# Recognition of a HIT domain protein by a nanobody

The target is a HIT domain-containing protein from Actinomycetes, possibly one domain of a longer chain. Its site consists mostly of loops, bordered by helical residues, and mixes charged side chains with prolines and aromatic rings.

Target sequence: MYTLVNPPVGLIANLPSPRHTRYKSEVGTSTCAICAKHRGTGPLVSPRIFEDDFVVVTHRPPPPHGRSVPGYVFVETRRHVSGLPSLSEPEALAIARAVWRVSRVLDSELTPEFVFSAIAGRSVPHFHQHVFVRPFGAPSSVSWNDVDSWDEAPRLDEAELALLCRRISLGFEPGQ

Starting nanobody: EVQLVESGGGLVQAGGSLRLSCVASGITISNRIMAWYRQPPGNERDWVATITRGLTLYADSVKGRFTVSRDNAKNTLYLQMNSLEPEDTATYYCWDKKEKIWGQGTLVTVSS

A model of the two together, with the target as the first chain:
């Protein structure tokens, strides 16, 4: 699950993924949850918002039979590459453009207090940049990166998320 | 001058329903980002729901029970509240994002 398990404080170890220790010979393709997701398989399969030669943009999936705070997306490289220094220049530019574009659409569709972004990646060694909203109305006691802890946060089921993702995808059309 | 005027509050038994109205003047509410908030006695004002151009978002505790809608011809925002619980007791406020204005509020009391 692409939760924001690494709050911006940066010192907290990310503990909850057993898959990081299992297999190393083709880590980039056969055991990578994001590579599997891009092939349409595995636990991270989620609504696609946008894709091109370099990037795939997806919404964080809800847990099975659960609901999820809307407006948490990932901008992922199509190629299995682990972090910022390993991006090619075209990939770096494509990532930046996608982050900017999706942030604008999230702002217009969800009218959040803020749109935030972070790169962490400790638990899944395939480059992904988080882009997520702080919903308008969130109380000051809720940390900027921890909207999931807000009991009253808006939450959408799988069908509602699919509708939202179609709206966000329309916002990626040329001329936007 | 822009005004928002809420009405429709009152005393209701648990399990009952109420519909609140927020009549706007000085602005046209179509496609505007507007919200309902509520302030329980002795507490801070809490977000309840937001309506945008194409989406409506709800606080988790009211989702499925409350519905926001608008009637552009009457320039009125509504909050339909069903299956009311004592915890829904609060003064309810309408809010407009662009003008950053509040109405005066309407009191809802839900008795057990």
């Amino acid at each position: 699950m692409y939760t924001l398990v690494n709050p911006p404080v940066g010192l907290i170890a990310n503990l909850p993924s057993p898959r990081h220790t299992r297999y190393k010979s083709e880590v980039g393709t056969s055991t990578c949850a994001i590579c599997a997701k891009h092939r349409g398989t595995g636990p991270l399969v989620s609504p696609r918002i946008f894709e091109d030669d370099f990037v795939v943009v997806t919404h964080r999936p809800p847990p099975p039979h659960g609901r999820s705070v809307p407006g948490y997306v990932f901008v992922e490289t199509r190629r299995h590459v682990s972090g910022l220094p390993s991006l090619s220049e075209p990939e770096a530019l494509a990532i930046a453009r996608a982050v900017w574009r999706v942030s604008r659409v999230l702002d217009s569709e969800l009218t959040p207090e803020f749109v935030f972004s972070a790169i962490a990646g400790r638990s899944v060694p395939h480059f992904h940049q988080h882009v997520f909203v702080r919903p308008f109305g969130a109380p000051s006691s809720v940390s900027w990166n921890d909207v999931d802890s807000w009991d009253e946060a808006p939450r959408l089921d799988e069908a509602e998320l699919a509708l939202l993702c179609r709206r966000i995808s329309l916002g990626f059309e040329p001329g936007q | 001058e822009v005004q928002l005027v809420e009405s429709g509050g009152g005393l209701v038994q648990a399990g009952g329903s109420l519909r609140l109205s927020c009549v706007a003047s000085g602005i046209t509410i179509s496609n505007r980002i507007m919200a309902w908030y509520r302030q329980p006695p002795g507490n801070e004002r809490d977000w309840v729901a937001t309506i945008t151009r194409g989406l409506t978002l709800y606080a988790d505790s009211v989702k499925g029970r409350f519905t926001v809608s608008r009637d552009n011809a009457k320039n009125t925002l509504y909050l339909q509240m069903n299956s009311l619980e004592p915890e829904d007791t609060a003064t309810y406020y309408c809010w407009d994002k662009k003008e950053k204005i509040w109405g005066q509020g309407t009191l809802v009391t839900v008795s057990s």

Numbering runs sequentially along each chain and follows no antibody scheme. Every structure, gain, loss and neutral effect described here is a computational estimate, not a measurement.

At the start, the binder's framework supplies much of the interface. Its Y37 lies against target F136, and its W47 against target G137, W150 and P154. Binder A59, D60 and S61 gather around target E152, while binder D60 and K63 form salt bridges with target R67 and E160, respectively.

## The CDR2 face

The first variant combines T52→R, L55→H, L57→I and W95→I. Binder L55 rests on target R167 and binder W95 on target F136; T52 grazes target E109 and T111, and L57 grazes target L110, P154 and L156. In this mutant, predicted binding is greatly diminished. No reliable binding arrangement emerges. Losing the aromatic contact with F136 may contribute, but no substitution is isolated.

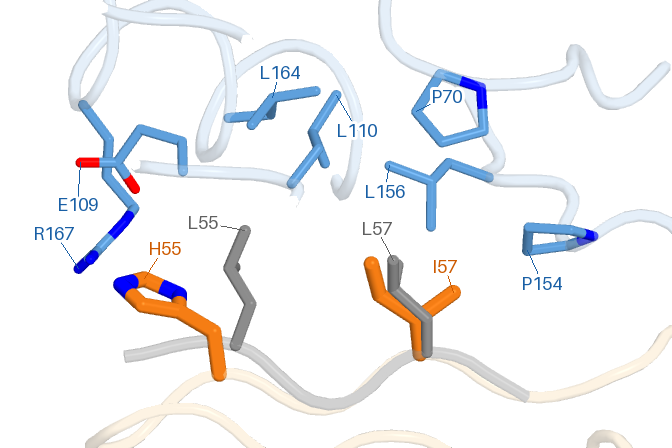
L57→I and L55→H, overlaid on the earlier pose near target L110, P154 and R167, with old side chains gray, new ones orange and target residues blue. Each close-up shows one of several predicted models, with close polar atoms joined by dashes; some don't hold up in repeat predictions, and the text doesn't count them.

The next variant carries L55→G, L57→D, Y58→V and K97→R. Besides the two leucines, it replaces Y58, which brushes target E152 and P154, and K97, which brushes target T111 and P112. The modelled interaction loses much of its strength against the starting design. The binder cannot be placed with confidence, perhaps because CDR2 gives up nonpolar surface and brings a charge toward target leucines.

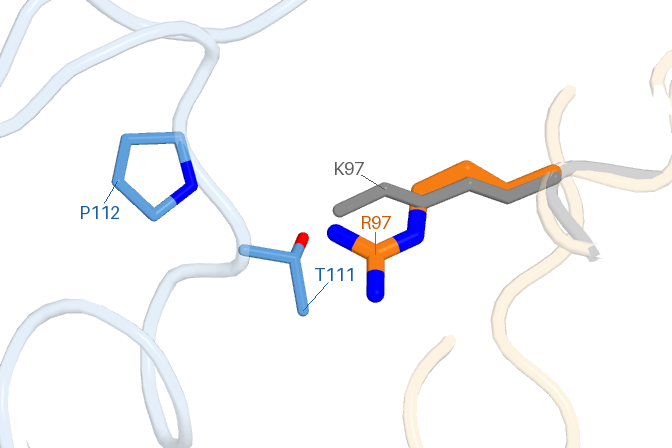
K97→R, overlaid on the earlier pose beside target T111 and P112.

## Around target T111, E152 and R167

Binder I33 sits against target T111, and binder G54 only just reaches target R167. If I33→T and G54→H were made, binding would probably be improved. T33 keeps the contact with T111 and adds a hydrogen bond, while H54 lies against R167 and hydrogen-bonds to it. Both offer a polar group to a polar partner, so either could explain the gain. This becomes the best design so far.

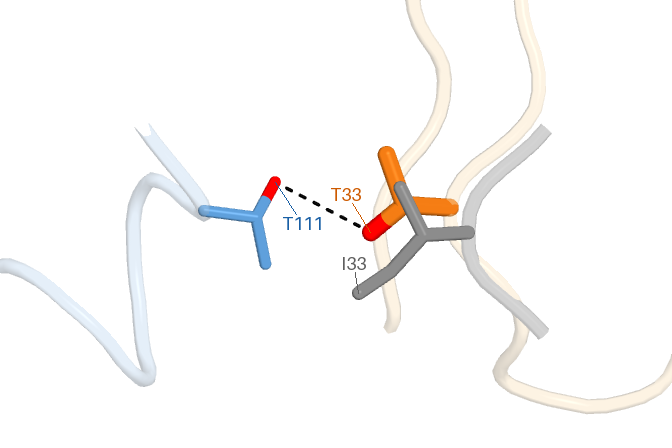
I33→T beside target T111.

Y58→S and A59→P replace a tyrosine that skims target E152, A153 and P154 and an alanine seated on E152. Relative to the best design so far, predicted binding deteriorates sharply. The complex is uncertain; proline may distort the backbone just before binder D60 and S61, which hydrogen-bond to target E152.

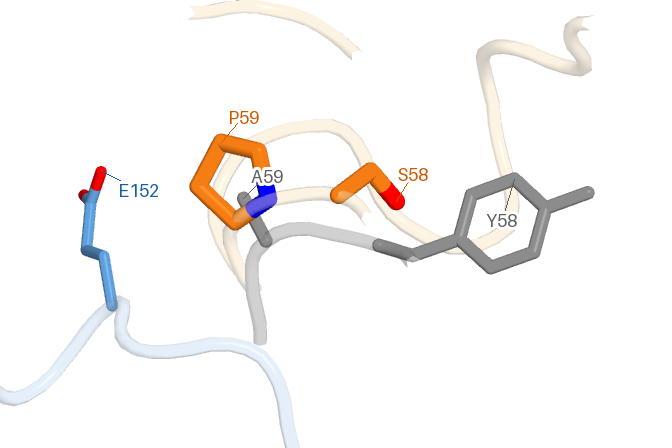
Y58→S and A59→P beside target E152.

Another variant joins L55→P, Y58→L, A59→G and K97→L. Binder Y58 and A59 adjoin target E152 as before, but L55 now lightly meets target E109, L110 and L164. Binder K97 lies along target T111 and F136 and hydrogen-bonds to the T111 backbone. The mutant's computed binding is severely diminished, and no dependable pose is found. Altered backbone flexibility and removal of the lysine's amino group are both plausible causes.

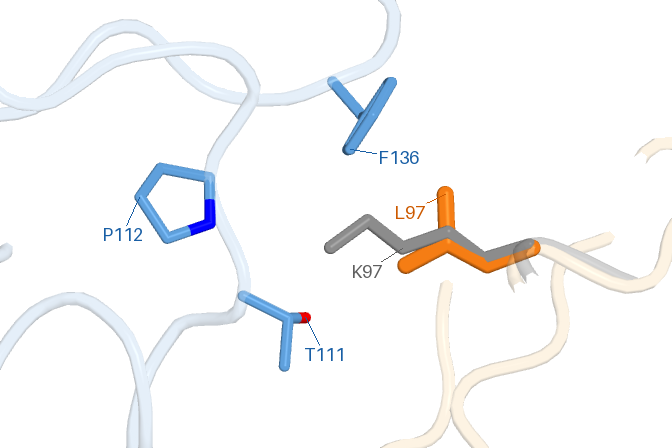
K97→L, overlaid on the earlier pose near target T111, P112 and F136.

H54→S and K97→T shorten the side chains that reach target R167 and the target T111/F136 pair, respectively. The predicted interaction is far weaker than that of the best design so far. Its geometry is unresolved, but serine and threonine, although polar, may be too short to span these gaps.

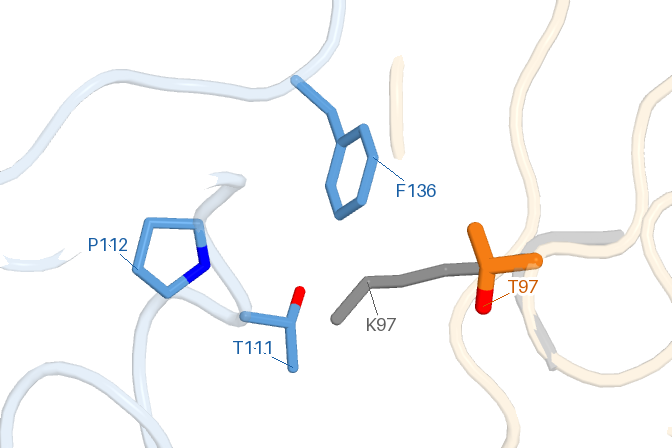
K97→T, overlaid on the earlier pose near target T111, P112 and F136.

L55→I and K97→R alter the leucine near target L110 and the lysine on target T111 and F136. With both made, binding is expected to improve. R97 keeps those partners and hydrogen-bonds to the backbone of target P112. I55 adds target L156 to its light contacts, and binder H54 now also meets target E109. These conservative changes may refine the fit, though neither can be credited alone. Both are carried forward.

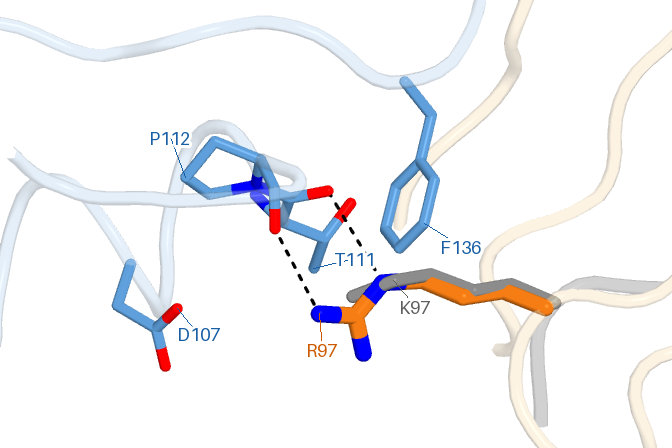
K97→R among target D107, T111, P112 and F136.

## CDR1 and the length of CDR2

I29→V, N31→G, M34→L and R53→P all affect binder residues with no lasting target contact. Relative to the best design so far, computed binding improves. The new residues make no lasting contact either, but binder T52 now settles against target L110. Direct contacts do not explain the gain, which may come from a better-suited loop shape. All four substitutions are kept.

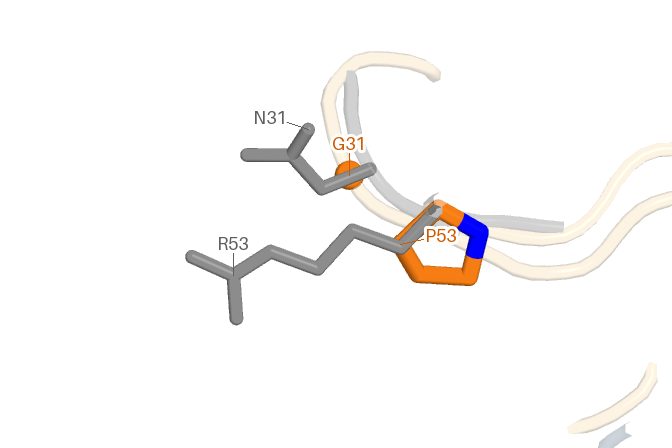
R53→P and N31→G, with no target residue near enough to draw.

I55→G and Y58→S remove side chains that lightly touch target E109, L110 and L156, and target E152, A153 and P154, respectively. Predicted binding of this mutant is greatly diminished. The binder adopts a different pose, in which neither new residue steadily meets the target. The larger side chains may support CDR2 more than their slight contacts suggest.

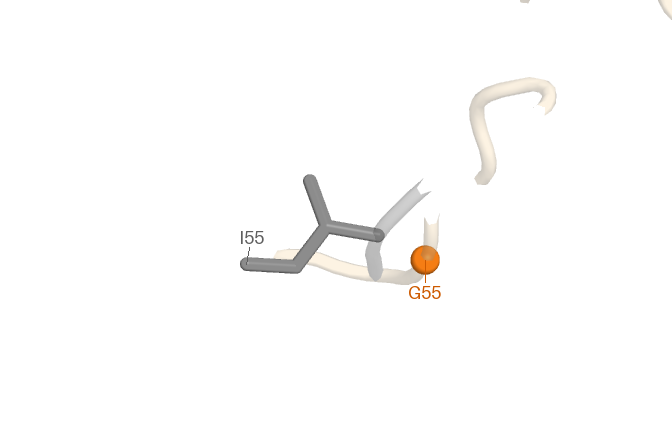
I55→G, with the old binder overlaid on the new pose and no target residue near enough to draw.

Next come T52→N and L57→G. Binder T52 hydrogen-bonds to the backbone of target E109 and nestles against target L110 and T111, while binder L57 rests on target P154. The modelled interaction loses a great deal of strength, leaving no trustworthy pose. Asparagine lacks threonine's methyl group and glycine cannot cover a proline ring, so lost nonpolar contact is a likely cause.

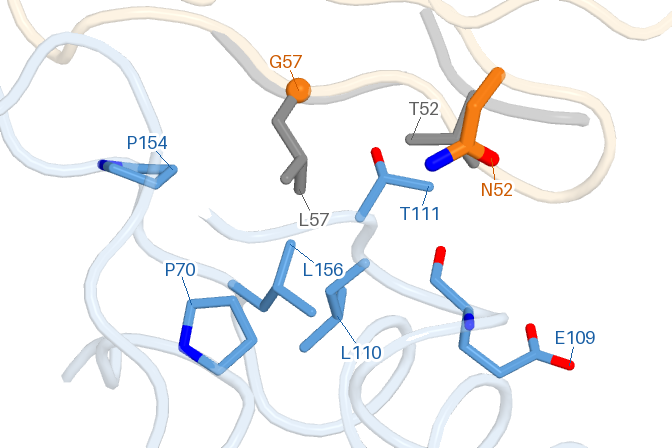
T52→N and L57→G, overlaid on the earlier pose near target E109, L110, T111 and P154.

## The loops facing target E109, T111 and F136

One variant combines G31→S, T33→S, H54→G and R97→K. Binder G31 has no steady partner, T33 hydrogen-bonds to target T111, H54 engages target E109 and R167, and R97 lies on target T111 and F136. If these substitutions were made, binding would probably be compromised. S33 and K97 preserve their contacts and S31 stays free, but G54 only grazes its partners. The missing histidine is the most visible explanation, though it is not isolated.

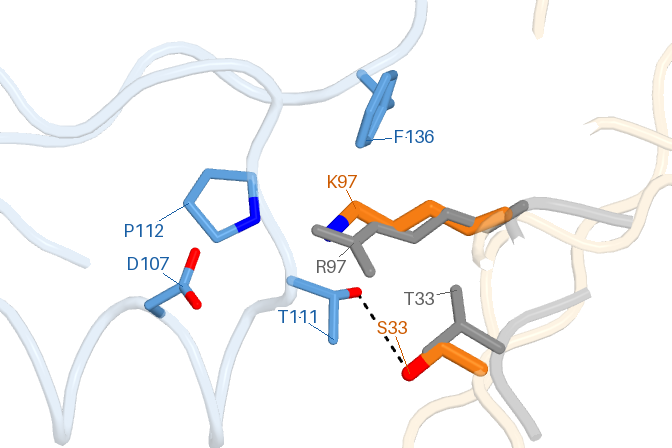
R97→K and T33→S near target D107, T111, P112 and F136.

T33→N, T52→H, Y58→F and R97→K change three residues that converge on target T111, along with the tyrosine near target P154. Against the best design so far, predicted binding deteriorates greatly. H52 and K97 retain the earlier contacts, and F58 remains peripheral. However, N33 lacks the hydrogen bond to T111, and the unchanged binder H54 loses both its contact with target E109 and its hydrogen bond to target R167. Bulkier replacements for the threonines may unsettle this network.

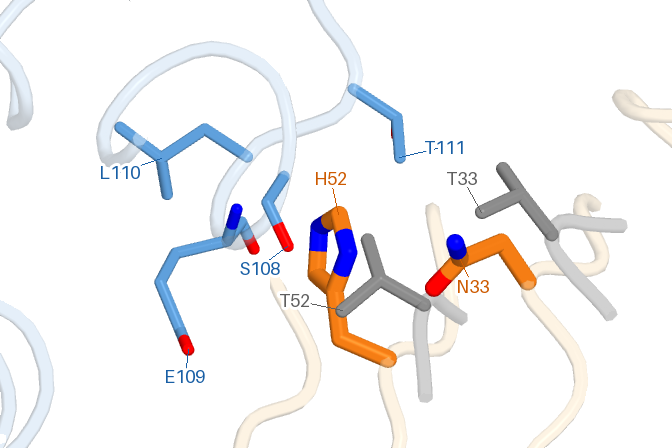
T52→H and T33→N beside target S108, E109, L110 and T111.

I55→H and R97→M replace the isoleucine near target L110 and L156 and the arginine on target T111 and F136. The mutant's expected binding is much diminished, and its placement is uncertain. Histidine may suit the neighboring leucines poorly, while methionine offers length without a charged, hydrogen-bonding tip.

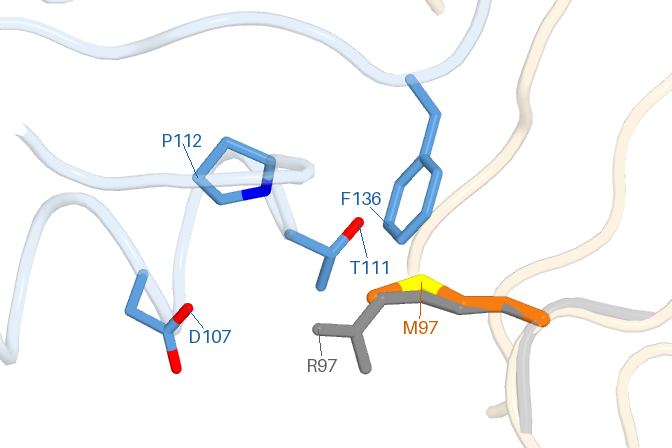
R97→M, overlaid on the earlier pose near target D107, T111, P112 and F136.

T56→G and R97→K change a threonine with no steady partner and the same arginine. The computed interaction keeps about the strength of the best design so far, which stays in place. G56 makes no lasting contact, and K97 still lies on target T111 and F136, suggesting that either long, basic side chain serves.

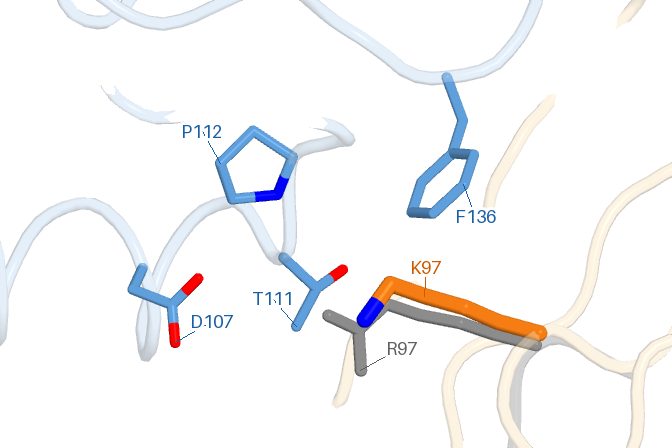
R97→K among target D107, T111, P112 and F136.

R97→K is next paired with K100→D, whose original lysine has no steady target contact. With both made, binding would probably be essentially untouched. K97 again preserves the contacts, and D100 remains unengaged, which likely explains why the charge reversal is tolerated. Neither substitution is adopted.

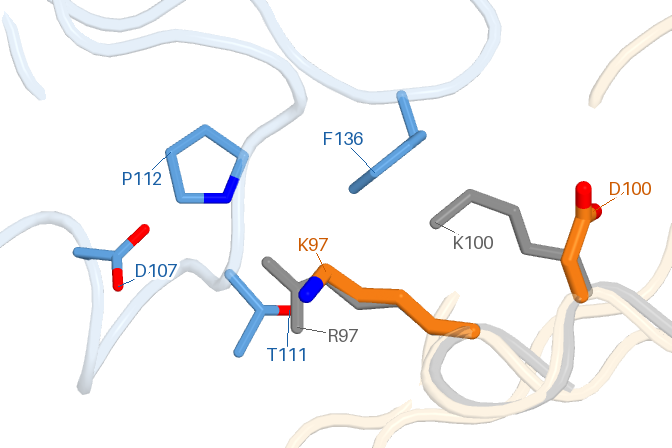
R97→K and K100→D, with target D107, T111, P112 and F136.

T33→N and H54→L replace the hydrogen-bonding partners of target T111 and R167. Relative to the best design so far, modelled binding deteriorates severely. No convincing complex results. Leucine's side chain cannot hydrogen-bond to arginine, and asparagine may again fit poorly against T111.

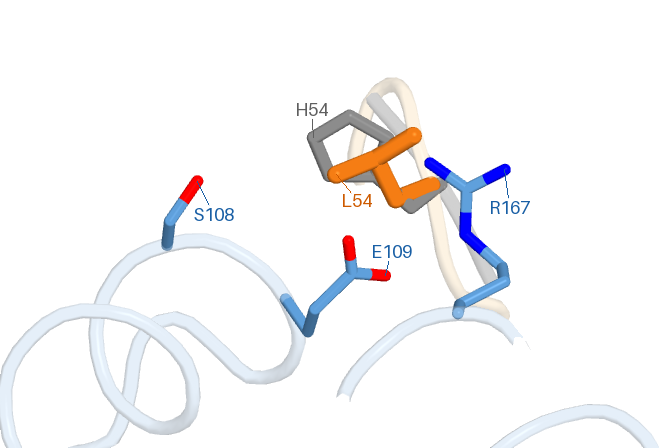
H54→L, overlaid on the earlier pose near target S108, E109 and R167.

## The whole interface

The best design overall carries I29→V, N31→G, I33→T, M34→L, R53→P, G54→H, L55→I and K97→R. It is predicted to bind far better than the start, and its interface is modelled with confidence.

Final nanobody: EVQLVESGGGLVQAGGSLRLSCVASGITVSGRTLAWYRQPPGNERDWVATITPHITLYADSVKGRFTVSRDNAKNTLYLQMNSLEPEDTATYYCWDRKEKIWGQGTLVTVSS

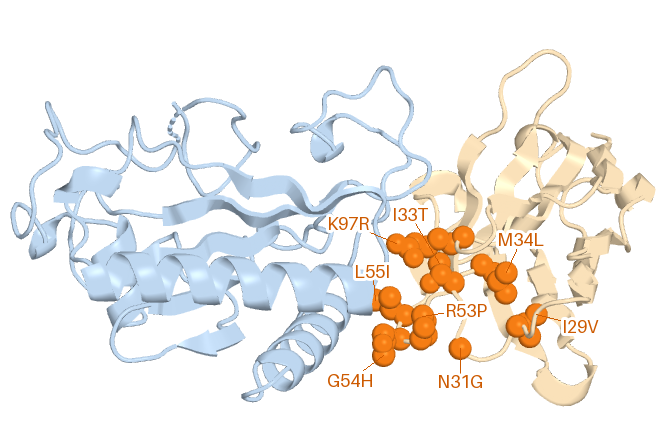
The final complex, with the target pale blue, the binder pale orange and side chains that differ from the start as orange spheres.

The predictions favor a binder that keeps its aromatic Y37, W47 and W95 against the target surface formed by F136, G137, W150 and P154. The favored design also retains A59, D60 and S61 around target E152, and the salt bridges from D60 and K63 to target R67 and E160. Most of these binder positions are never varied, so their importance is inferred from contacts.

In the binder's loops, the predictions favor small, hydrogen-bonding threonines at 33 and 52 beside target E109 to T111, histidine at 54 reaching target E109 and R167, and arginine or lysine at 97 across target T111 and F136. They also favor an aliphatic residue such as isoleucine at 55, leucine at 57 and tyrosine at 58, while positions 56 and 100 appear tolerant.

They disfavor variants with asparagine at 33, with glycine, proline or histidine at 55, with an uncharged residue at 97, or with replacements for binder T52, H54 or L57 through A59. Because every variant combines substitutions, these are recurring patterns and not isolated effects of single residues.